Side-chain substitutions in a minibinder against a bacterial UspA domain protein

The target was a bacterial protein containing a UspA domain, the fold of the universal stress proteins. Its binding site combined an exposed β-strand edge with a neighbouring helix and nearby loops.

Target sequence: MGFPSNWLIATNGSKYASEAVKHAGLLSSLLNNKPTVTILVVADNKESEDTAKGIVEMAKFLFETNSGPEMDPELAVEIGEPGKTIIKTAEKLGCDQIFIGGADFKWDINDGKPGGISNYIIDKFNGVITVVK

Starting binder, 83 residues: DDDDDELVGELEFDFPDGTLPIEIYRRKNGTYYVLLNIYIEGGPDIVTKIPFDDDELDPEELAEIASNYAYYILEAIRKKAEQ

Co-folded model of the target and the binder:
């Protein structure tokens, strides 16, 4: 089994999601065989799509600040339920690792309880999962 | 939750600002997964779950694979601390 080579970084722009982006960036900088990287933001609806585009552009900047100039992550904005959309996107792209932040993708700073999105991804994704919390 | 998963191996790396326990679990269906739990003093926790679909690997092989993964994670943490 080789090191994961096709990564999905799912973020909502929150503190812990941003820490996951930074971690993935630094990790990629250490690998001689660079992974394919996709950064995904899931918008709840069409009205939030422009906000999601802003979030994904900031995530790209944050990733590249940590990865260095060799990486050129693909950017994706999708509309839907976050957990299902993250899994669907990972399967479509053939990702072997997912990076996510916090215990809950939409809820990383409230009462501190683990969110259903992280647990859903852990249960459904048969690849490497990194959670920053 | 996974109360039925069996812990079949463990090891730990220490570093100046934290610890990295590695835990190896066997599922009921005979496959394994590894948890790399990174606890950083003052920083975020980083948890990586690595599943293995092949039940032919033994815990020593799994520990070797997990240690290689941990090496890169520890180096990323070190580089961040230099920033």
């Amino acid at each position: 089994m080789g090191f994961p080579s096709n990564w999905l970084i799912a973020t909502n722009g929150s503190k812990y999601a941003s820490e996951a982006v930074k971690h993935a960036g630094l990790l990629s900088s250490l690998l001689n065989n660079k992974p394919t990287v996709t950064i995904l933001v899931v918008a709840d609806n069409k009205e939030s799509e422009d906000t999601a585009k802003g979030i994904v552009e900031m995530a790209k900047f944050l990733f590249e600040t940590n990865s260095g100039p060799e990486m050129d992550p693909e950017l994706a904005v999708e509309i839907g339920e976050p957990g299902k959309t993250i899994i669907k996107t990972a399967e479509k792209l053939g990702c072997d690792q997912i990076f996510i932040g916090g215990a809950d993708f939409k809820w990383d700073i409230n009462d501190g309880k683990p969110g259903g999105i992280s647990n859903y991804i852990i249960d459904k994704f048969n690849g490497v999962i990194t959670v920053v919390k | 939750d996974d109360d039925d998963d069996e812990l079949v191996g463990e090891l730990e790396f220490d570093f100046p600002d934290g610890t990295l326990p590695i835990e190896i679990y066997r599922r009921k269906n005979g496959t394994y997964y590894v948890l790399l739990n990174i606890y950083i003093e003052g920083g975020p926790d980083i948890v990586t779950k690595i599943p293995f679909d092949d039940d032919e690997l033994d815990p020593e092989e799994l520990a070797e694979i997990a240690s290689n993964y941990a090496y890169y994670i520890l180096e990323a943490i070190r580089k961040k601390a230099e920033q």

In the starting design, the binder's fourth strand paired with the target's strand from Val128 to Lys133, while the binder's helix lay against target Phe3, Leu26, Leu30 and Leu31. All structures and changes in binding described here were computed from modelled interfaces, not measured. Each variant was built from, and compared with, the best design so far, called the parent.

The first variant changed binder lysine 49 to valine and proline 51 to tyrosine. Lys49 had made a backbone hydrogen bond to target Ile129, and Pro51 had rested on target Gly127 and Val128. Introducing the pair was predicted to lower binding. Val49 kept the backbone bond, and Tyr51 bonded to the Gly127 backbone and reached Ile122, Asn126 and Ile129, but no longer packed on Val128. Binder Ile46 also lost target Val132, suggesting a less snug strand, though either substitution could have been responsible.

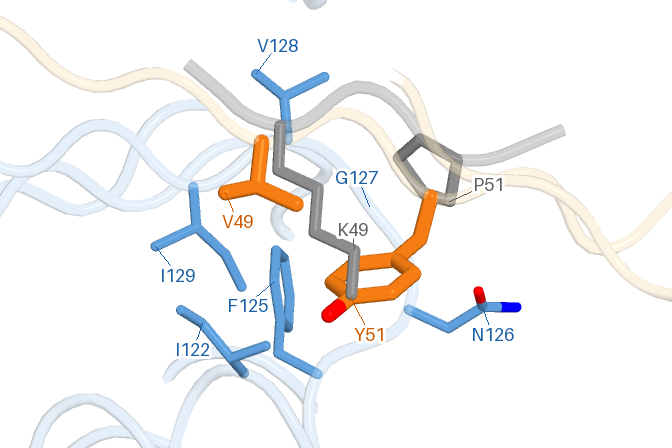
Proline 51 to tyrosine and lysine 49 to valine beside target Ile122, Gly127, Val128 and Ile129, with old side chains gray, new ones orange and target residues blue. Throughout, dashed lines are the polar contacts of just the one model drawn; a bond that most other predictions lack is treated as absent in the text.

The second variant changed aspartate 45 to histidine and tyrosine 72 to asparagine. Asp45 had paired through its backbone with target Lys133, and Tyr72 had packed against target Phe3 and Leu31. So edited, the binder was expected to bind less strongly. His45 preserved the pairing, but Asn72 only grazed the hydrophobic patch. Replacing an aromatic ring with a small polar group was the likelier cause, although it was not tested alone.

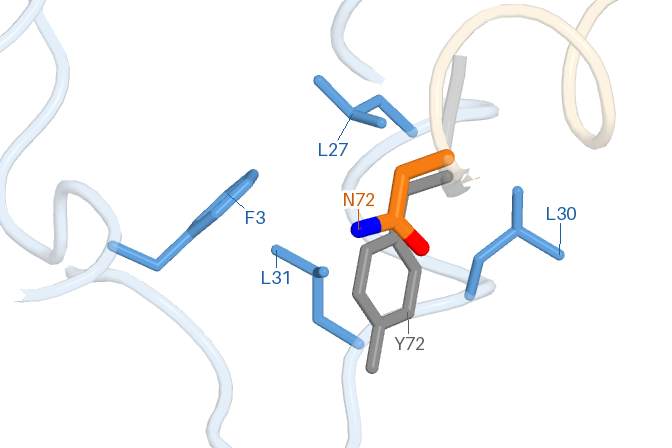
Tyrosine 72 to asparagine beside target Phe3, Leu27, Leu30 and Leu31.

The third variant changed tyrosine 69 to valine and glutamate 75 to methionine. Tyr69 had covered target Phe3, Pro4 and Val128 and hydrogen-bonded to Gln97, while Glu75 had leaned on target Leu30. Together the substitutions reduced predicted binding. Val69 retained only Phe3, and Met75 scarcely met Leu30, so lost packing at either position could explain the decline.

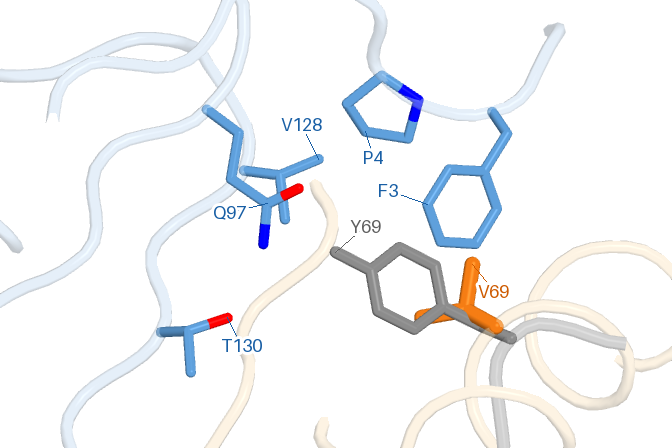
Tyrosine 69 to valine near target Phe3, Pro4, Gln97 and Val128.

The fourth variant changed threonine 48 to arginine and alanine 76 to methionine. Thr48 had hydrogen-bonded to target Thr130, and Ala76 had sat against target Leu26. Engagement with the target likely faded sharply. No bound arrangement could be modelled with confidence, so the new contacts were unknown. Both replacements were much longer than the originals, making crowding plausible.

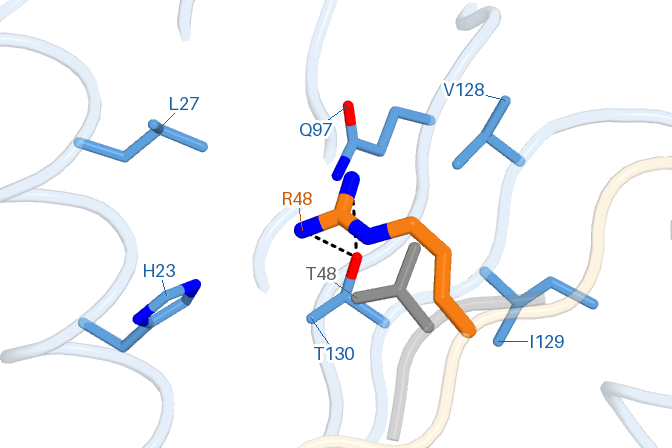
Threonine 48 to arginine near target His23, Leu27 and Thr130.

The fifth variant combined lysine 49 to valine with tyrosine 69 to valine, at the positions that had contacted target Ile129 and the Phe3 patch, respectively. Predicted affinity fell steeply. Val49 kept its backbone bond and packed on target Ile122, but Val69 hardly reached Phe3. Binder Pro51 and Phe52 also lost target Val128 and Met1, so this whole end of the interface appeared to loosen.

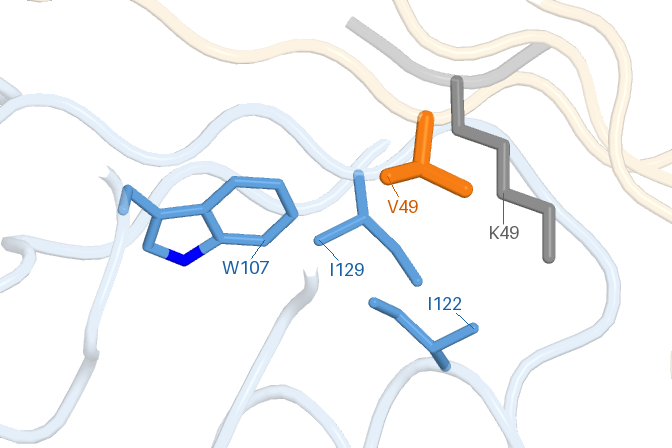
Lysine 49 to valine near target Trp107, Ile122 and Ile129.

The sixth variant changed isoleucine 46 to alanine and glutamine 83 to histidine. Ile46 had packed against target His23 and Val132, whereas Gln83 had only brushed target Leu26 and Asn66. Binding would probably have been severely compromised. Ala46 made only glancing contacts, and His83 made no steady ones. Ile46 had bridged the target's helix and strand, so a gap there was the more plausible explanation, though the two substitutions were not separated.

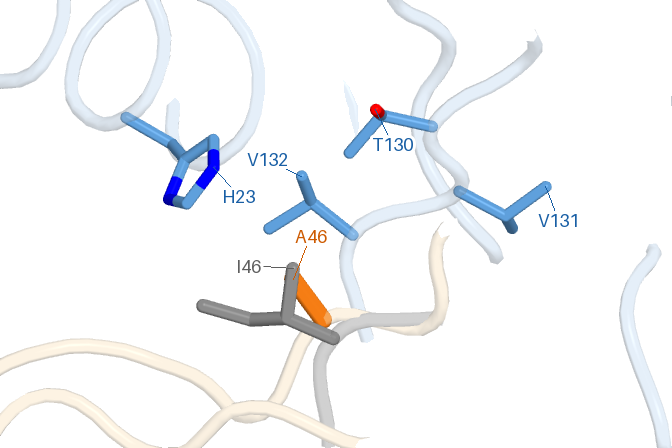
Isoleucine 46 to alanine near target His23, Thr130 and Val132.

The seventh variant changed isoleucine 77 to leucine, at a helix position with no steady target contact. Introducing it was predicted to raise binding, and this variant became the parent. Leu77 also stayed clear of the target. Elsewhere, binder Gln83 gained a hydrogen bond to target Asn66, but Lys80 approached the like-charged target Lys22, Tyr69 lost its bond to Gln97, and Glu75 left Leu30. These mixed changes did not explain the gain. Leucine favors helices more than isoleucine does and may have helped this one settle.

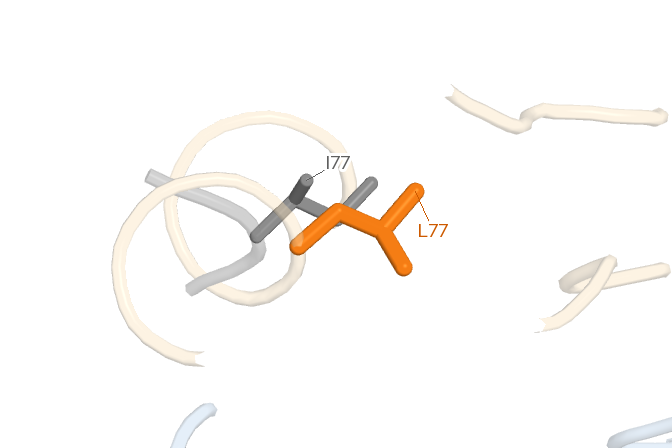
Isoleucine 77 to leucine, with no target residue close enough to be drawn.

The eighth variant changed valine 47 to isoleucine. Val47 had paired through its backbone with target Val131. The edited binder was expected to bind about as strongly, and the parent was kept. Ile47 preserved the pairing and added packing against target Phe105, Trp107 and Lys133. Both β-branched residues suit a strand, and the extra contact apparently added little.

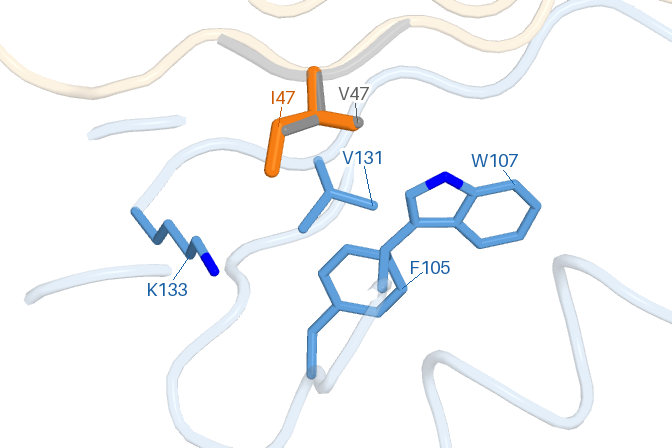
Valine 47 to isoleucine near target Phe105, Trp107, Val131 and Lys133.

The ninth variant changed aspartate 1 to serine and tyrosine 69 to methionine. Asp1 had lain near the like-charged target Asp123, and Tyr69 had covered Phe3, Pro4 and Val128. The pair did not appreciably alter predicted binding and was not retained. Ser1 skimmed target Gly112, and Met69 held both Phe3 and Pro4. A long, flexible side chain may have replaced the ring better than valine had, although relief of the charge repulsion could have masked a small loss.

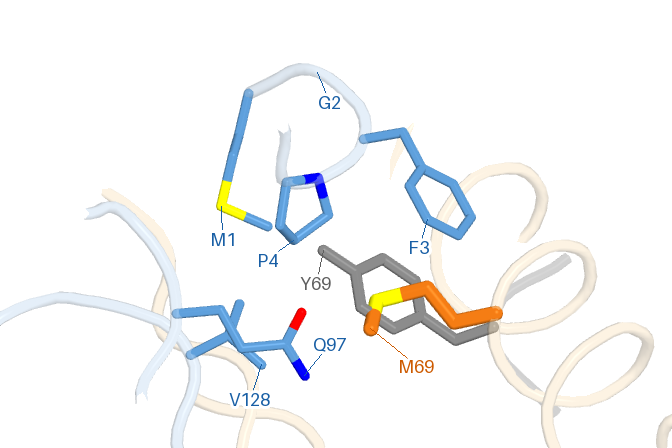
Tyrosine 69 to methionine near target Phe3, Pro4 and Val128.

The tenth variant changed only alanine 76 to valine, where the alanine had rested on target Leu26. Engagement with the target likely weakened greatly. Val76 touched more of the target, packing on His23, Leu26, Leu27 and Leu30, yet binder Gln83 lost its bond to Asn66. The branched side chain, itself ill suited to a helix, probably wedged the two helices apart. Tight space here would also fit the earlier result with methionine.

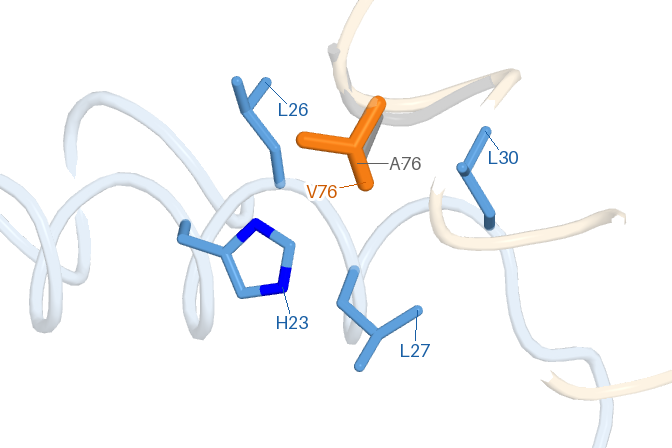
Alanine 76 to valine against target His23, Leu26, Leu27 and Leu30.

The eleventh variant changed lysine 49 to arginine and phenylalanine 52 to valine. In this parent, Lys49 had packed on target Trp107 as well as pairing with Ile129, and Phe52 had touched target Met1. Predicted affinity rose, and both substitutions were carried forward. Arg49 kept the pairing, packed on Ile129 and hydrogen-bonded to the backbone of target Ile122, Phe125 and Gly127, while Val52 made no steady contact. Binder Arg27 gained bonds to target Asn126 and the Asp123 backbone. Arginine's guanidinium group can donate to several carbonyls at once, which seemed to suit this turn of the target.

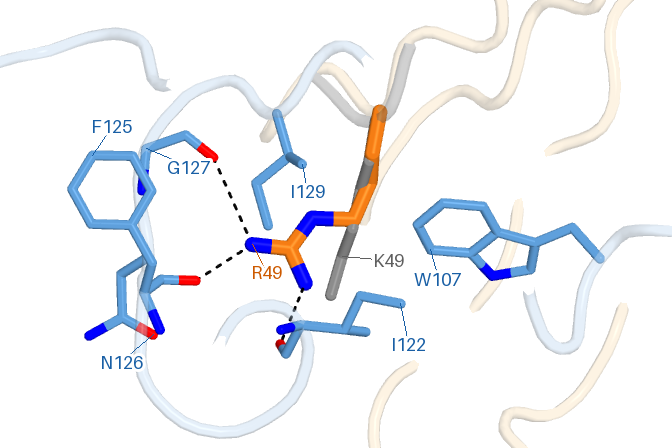
Lysine 49 to arginine near target Ile122, Phe125, Gly127 and Ile129.

The twelfth variant changed arginine 49 back to lysine, at the position that had bonded to that turn, while keeping Val52. Binding would probably have been impaired. Of the turn's backbone groups, Lys49 reached only that of Ile122, and binder Arg27 lost target Asn126, although it gained a salt bridge to Asp123. This comparison isolated the arginine and suggested that its spread of hydrogen bonds mattered more than positive charge alone.

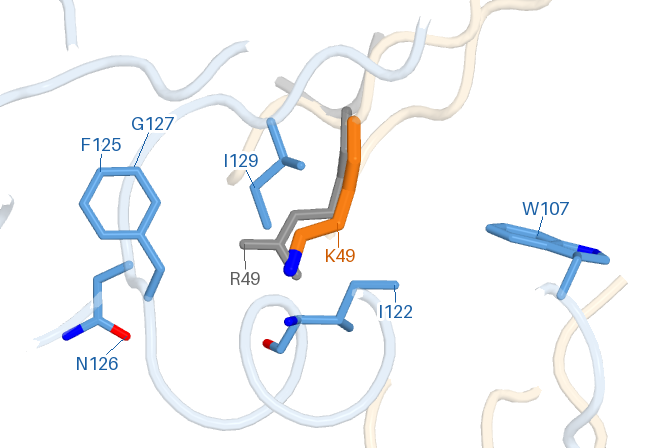
Arginine 49 to lysine near target Ile122, Phe125, Gly127 and Ile129.

The thirteenth variant changed asparagine 29 to phenylalanine and tyrosine 69 to isoleucine. Asn29 had made no steady target contact, and Tyr69 had covered Phe3, Pro4 and Val128. Introducing both was predicted to lower binding. Phe29 stayed off the target, and Ile69, like valine, reached only Phe3. Binder Arg27 again exchanged its hydrogen bonds for a salt bridge. The result fitted a need for reach at position 69, though Phe29 may have contributed.

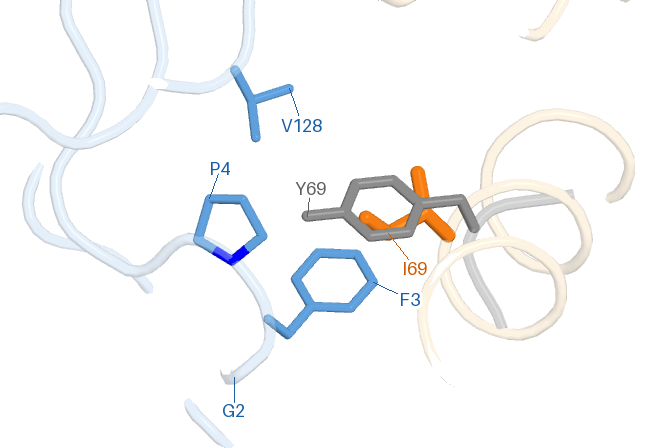
Tyrosine 69 to isoleucine near target Phe3, Pro4 and Val128.

The fourteenth variant changed isoleucine 73 to phenylalanine. Ile73 had only lightly touched target His23 and Leu27. The edited binder was expected to bind far less strongly. Phe73 packed on Leu27, but binder Arg27 lost its bonds to target Asp123 and Asn126. The ring may have been too bulky for the space, shifting the binder as a whole.

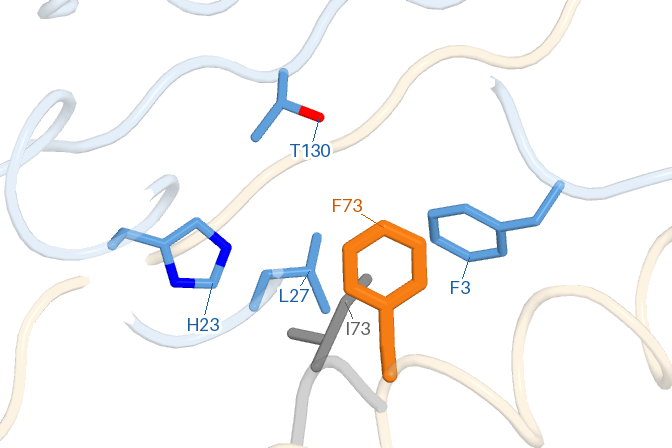
Isoleucine 73 to phenylalanine near target Phe3, His23, Leu27 and Thr130.

The fifteenth variant combined valine 47 to isoleucine with arginine 49 to lysine. Val47 had paired with target Val131, and Arg49 with Ile129 while also gripping the turn. The combination reduced predicted binding. Ile47 packed on target Lys133 and Lys49 on Ile122, but the hydrogen bonds from positions 49 and 27 to the turn disappeared. Given the earlier single substitutions, losing arginine was the probable cause.

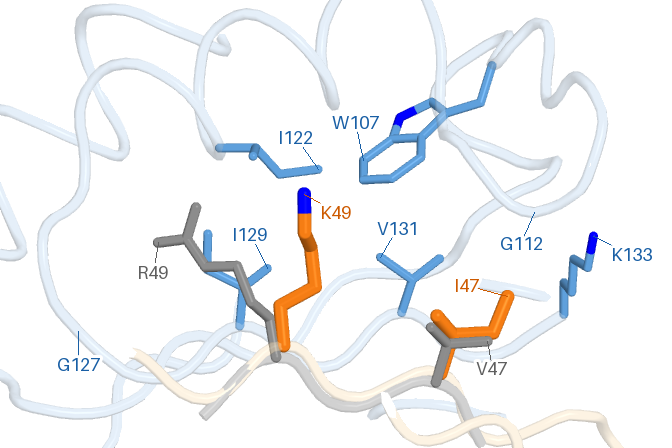
Arginine 49 to lysine and valine 47 to isoleucine near target Ile122, Ile129, Val131 and Lys133.

The sixteenth variant changed phenylalanine 13 to lysine and proline 51 to serine. Phe13, in the binder's first strand, had no steady target contact, while Pro51 had rested on target Gly127 and Val128. Engagement likely dropped sharply. Lys13 stayed away from the target, Ser51 barely met Asn126 and Gly127, and binder Arg27 lost its hydrogen bonds. Serine, like tyrosine, gave up the Val128 packing, but placing a charge at position 13 might also have disturbed the binder's fold.

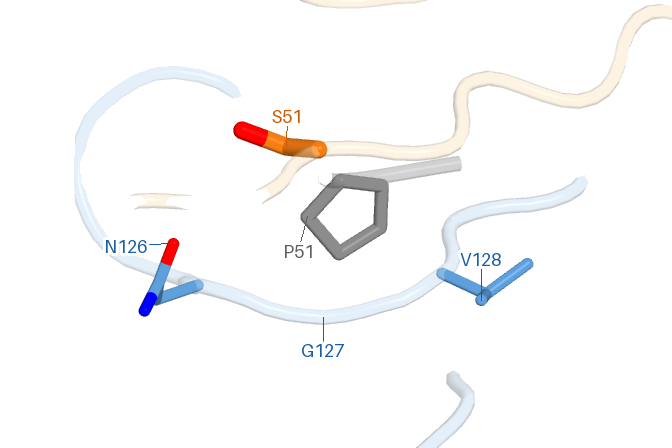
Proline 51 to serine near target Asn126, Gly127 and Val128.

The seventeenth variant changed asparagine 68 to alanine. Asn68 had just grazed target Phe3. Predicted affinity stayed about where it was, and the parent was kept. Ala68 grazed Phe3 in turn, and binder Lys79 gained packing on target Leu26. The position seemed too peripheral to matter much.

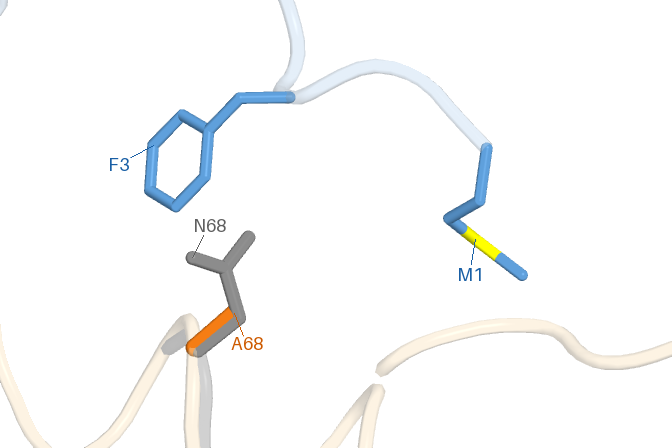
Asparagine 68 to alanine near target Met1 and Phe3.

The best design overall was therefore the eleventh variant, carrying isoleucine 77 to leucine, lysine 49 to arginine and phenylalanine 52 to valine. Its interface was modelled with confidence, and it was predicted to bind far better than the starting design.

Final binder: DDDDDELVGELEFDFPDGTLPIEIYRRKNGTYYVLLNIYIEGGPDIVTRIPVDDDELDPEELAEIASNYAYYILEALRKKAEQ

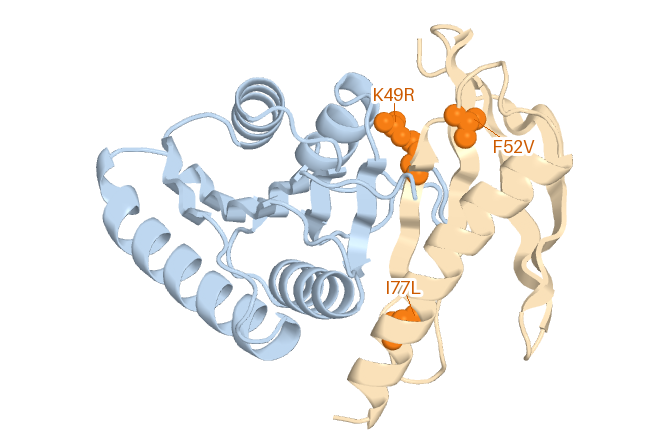
The whole final complex, with the target pale blue, the binder pale orange and side chains that differ from the start shown as orange spheres.

For this target, the predictions favored a binder strand paired through positions 45, 47 and 49 with target Lys133, Val131 and Ile129. The clearest preference was for arginine at 49, bonding to the backbone of target Ile122, Phe125 and Gly127, with binder Arg27 alongside. Valine or isoleucine served at 47. Paired substitutions supported, less firmly, keeping a substantial hydrophobic residue at 46, threonine at 48 and proline at 51.

On the binder's helix, the predictions favored alanine at 76, isoleucine over phenylalanine at 73, and leucine at 77, just outside the interface. They also leaned toward tyrosine at 72 and a long side chain, tyrosine or methionine, at 69 to cover the patch around target Phe3. The changes to avoid were added bulk at 73 or 76, where more contact accompanied much weaker predicted binding, and probably short or β-branched residues at 69 and small ones at 46 or 72.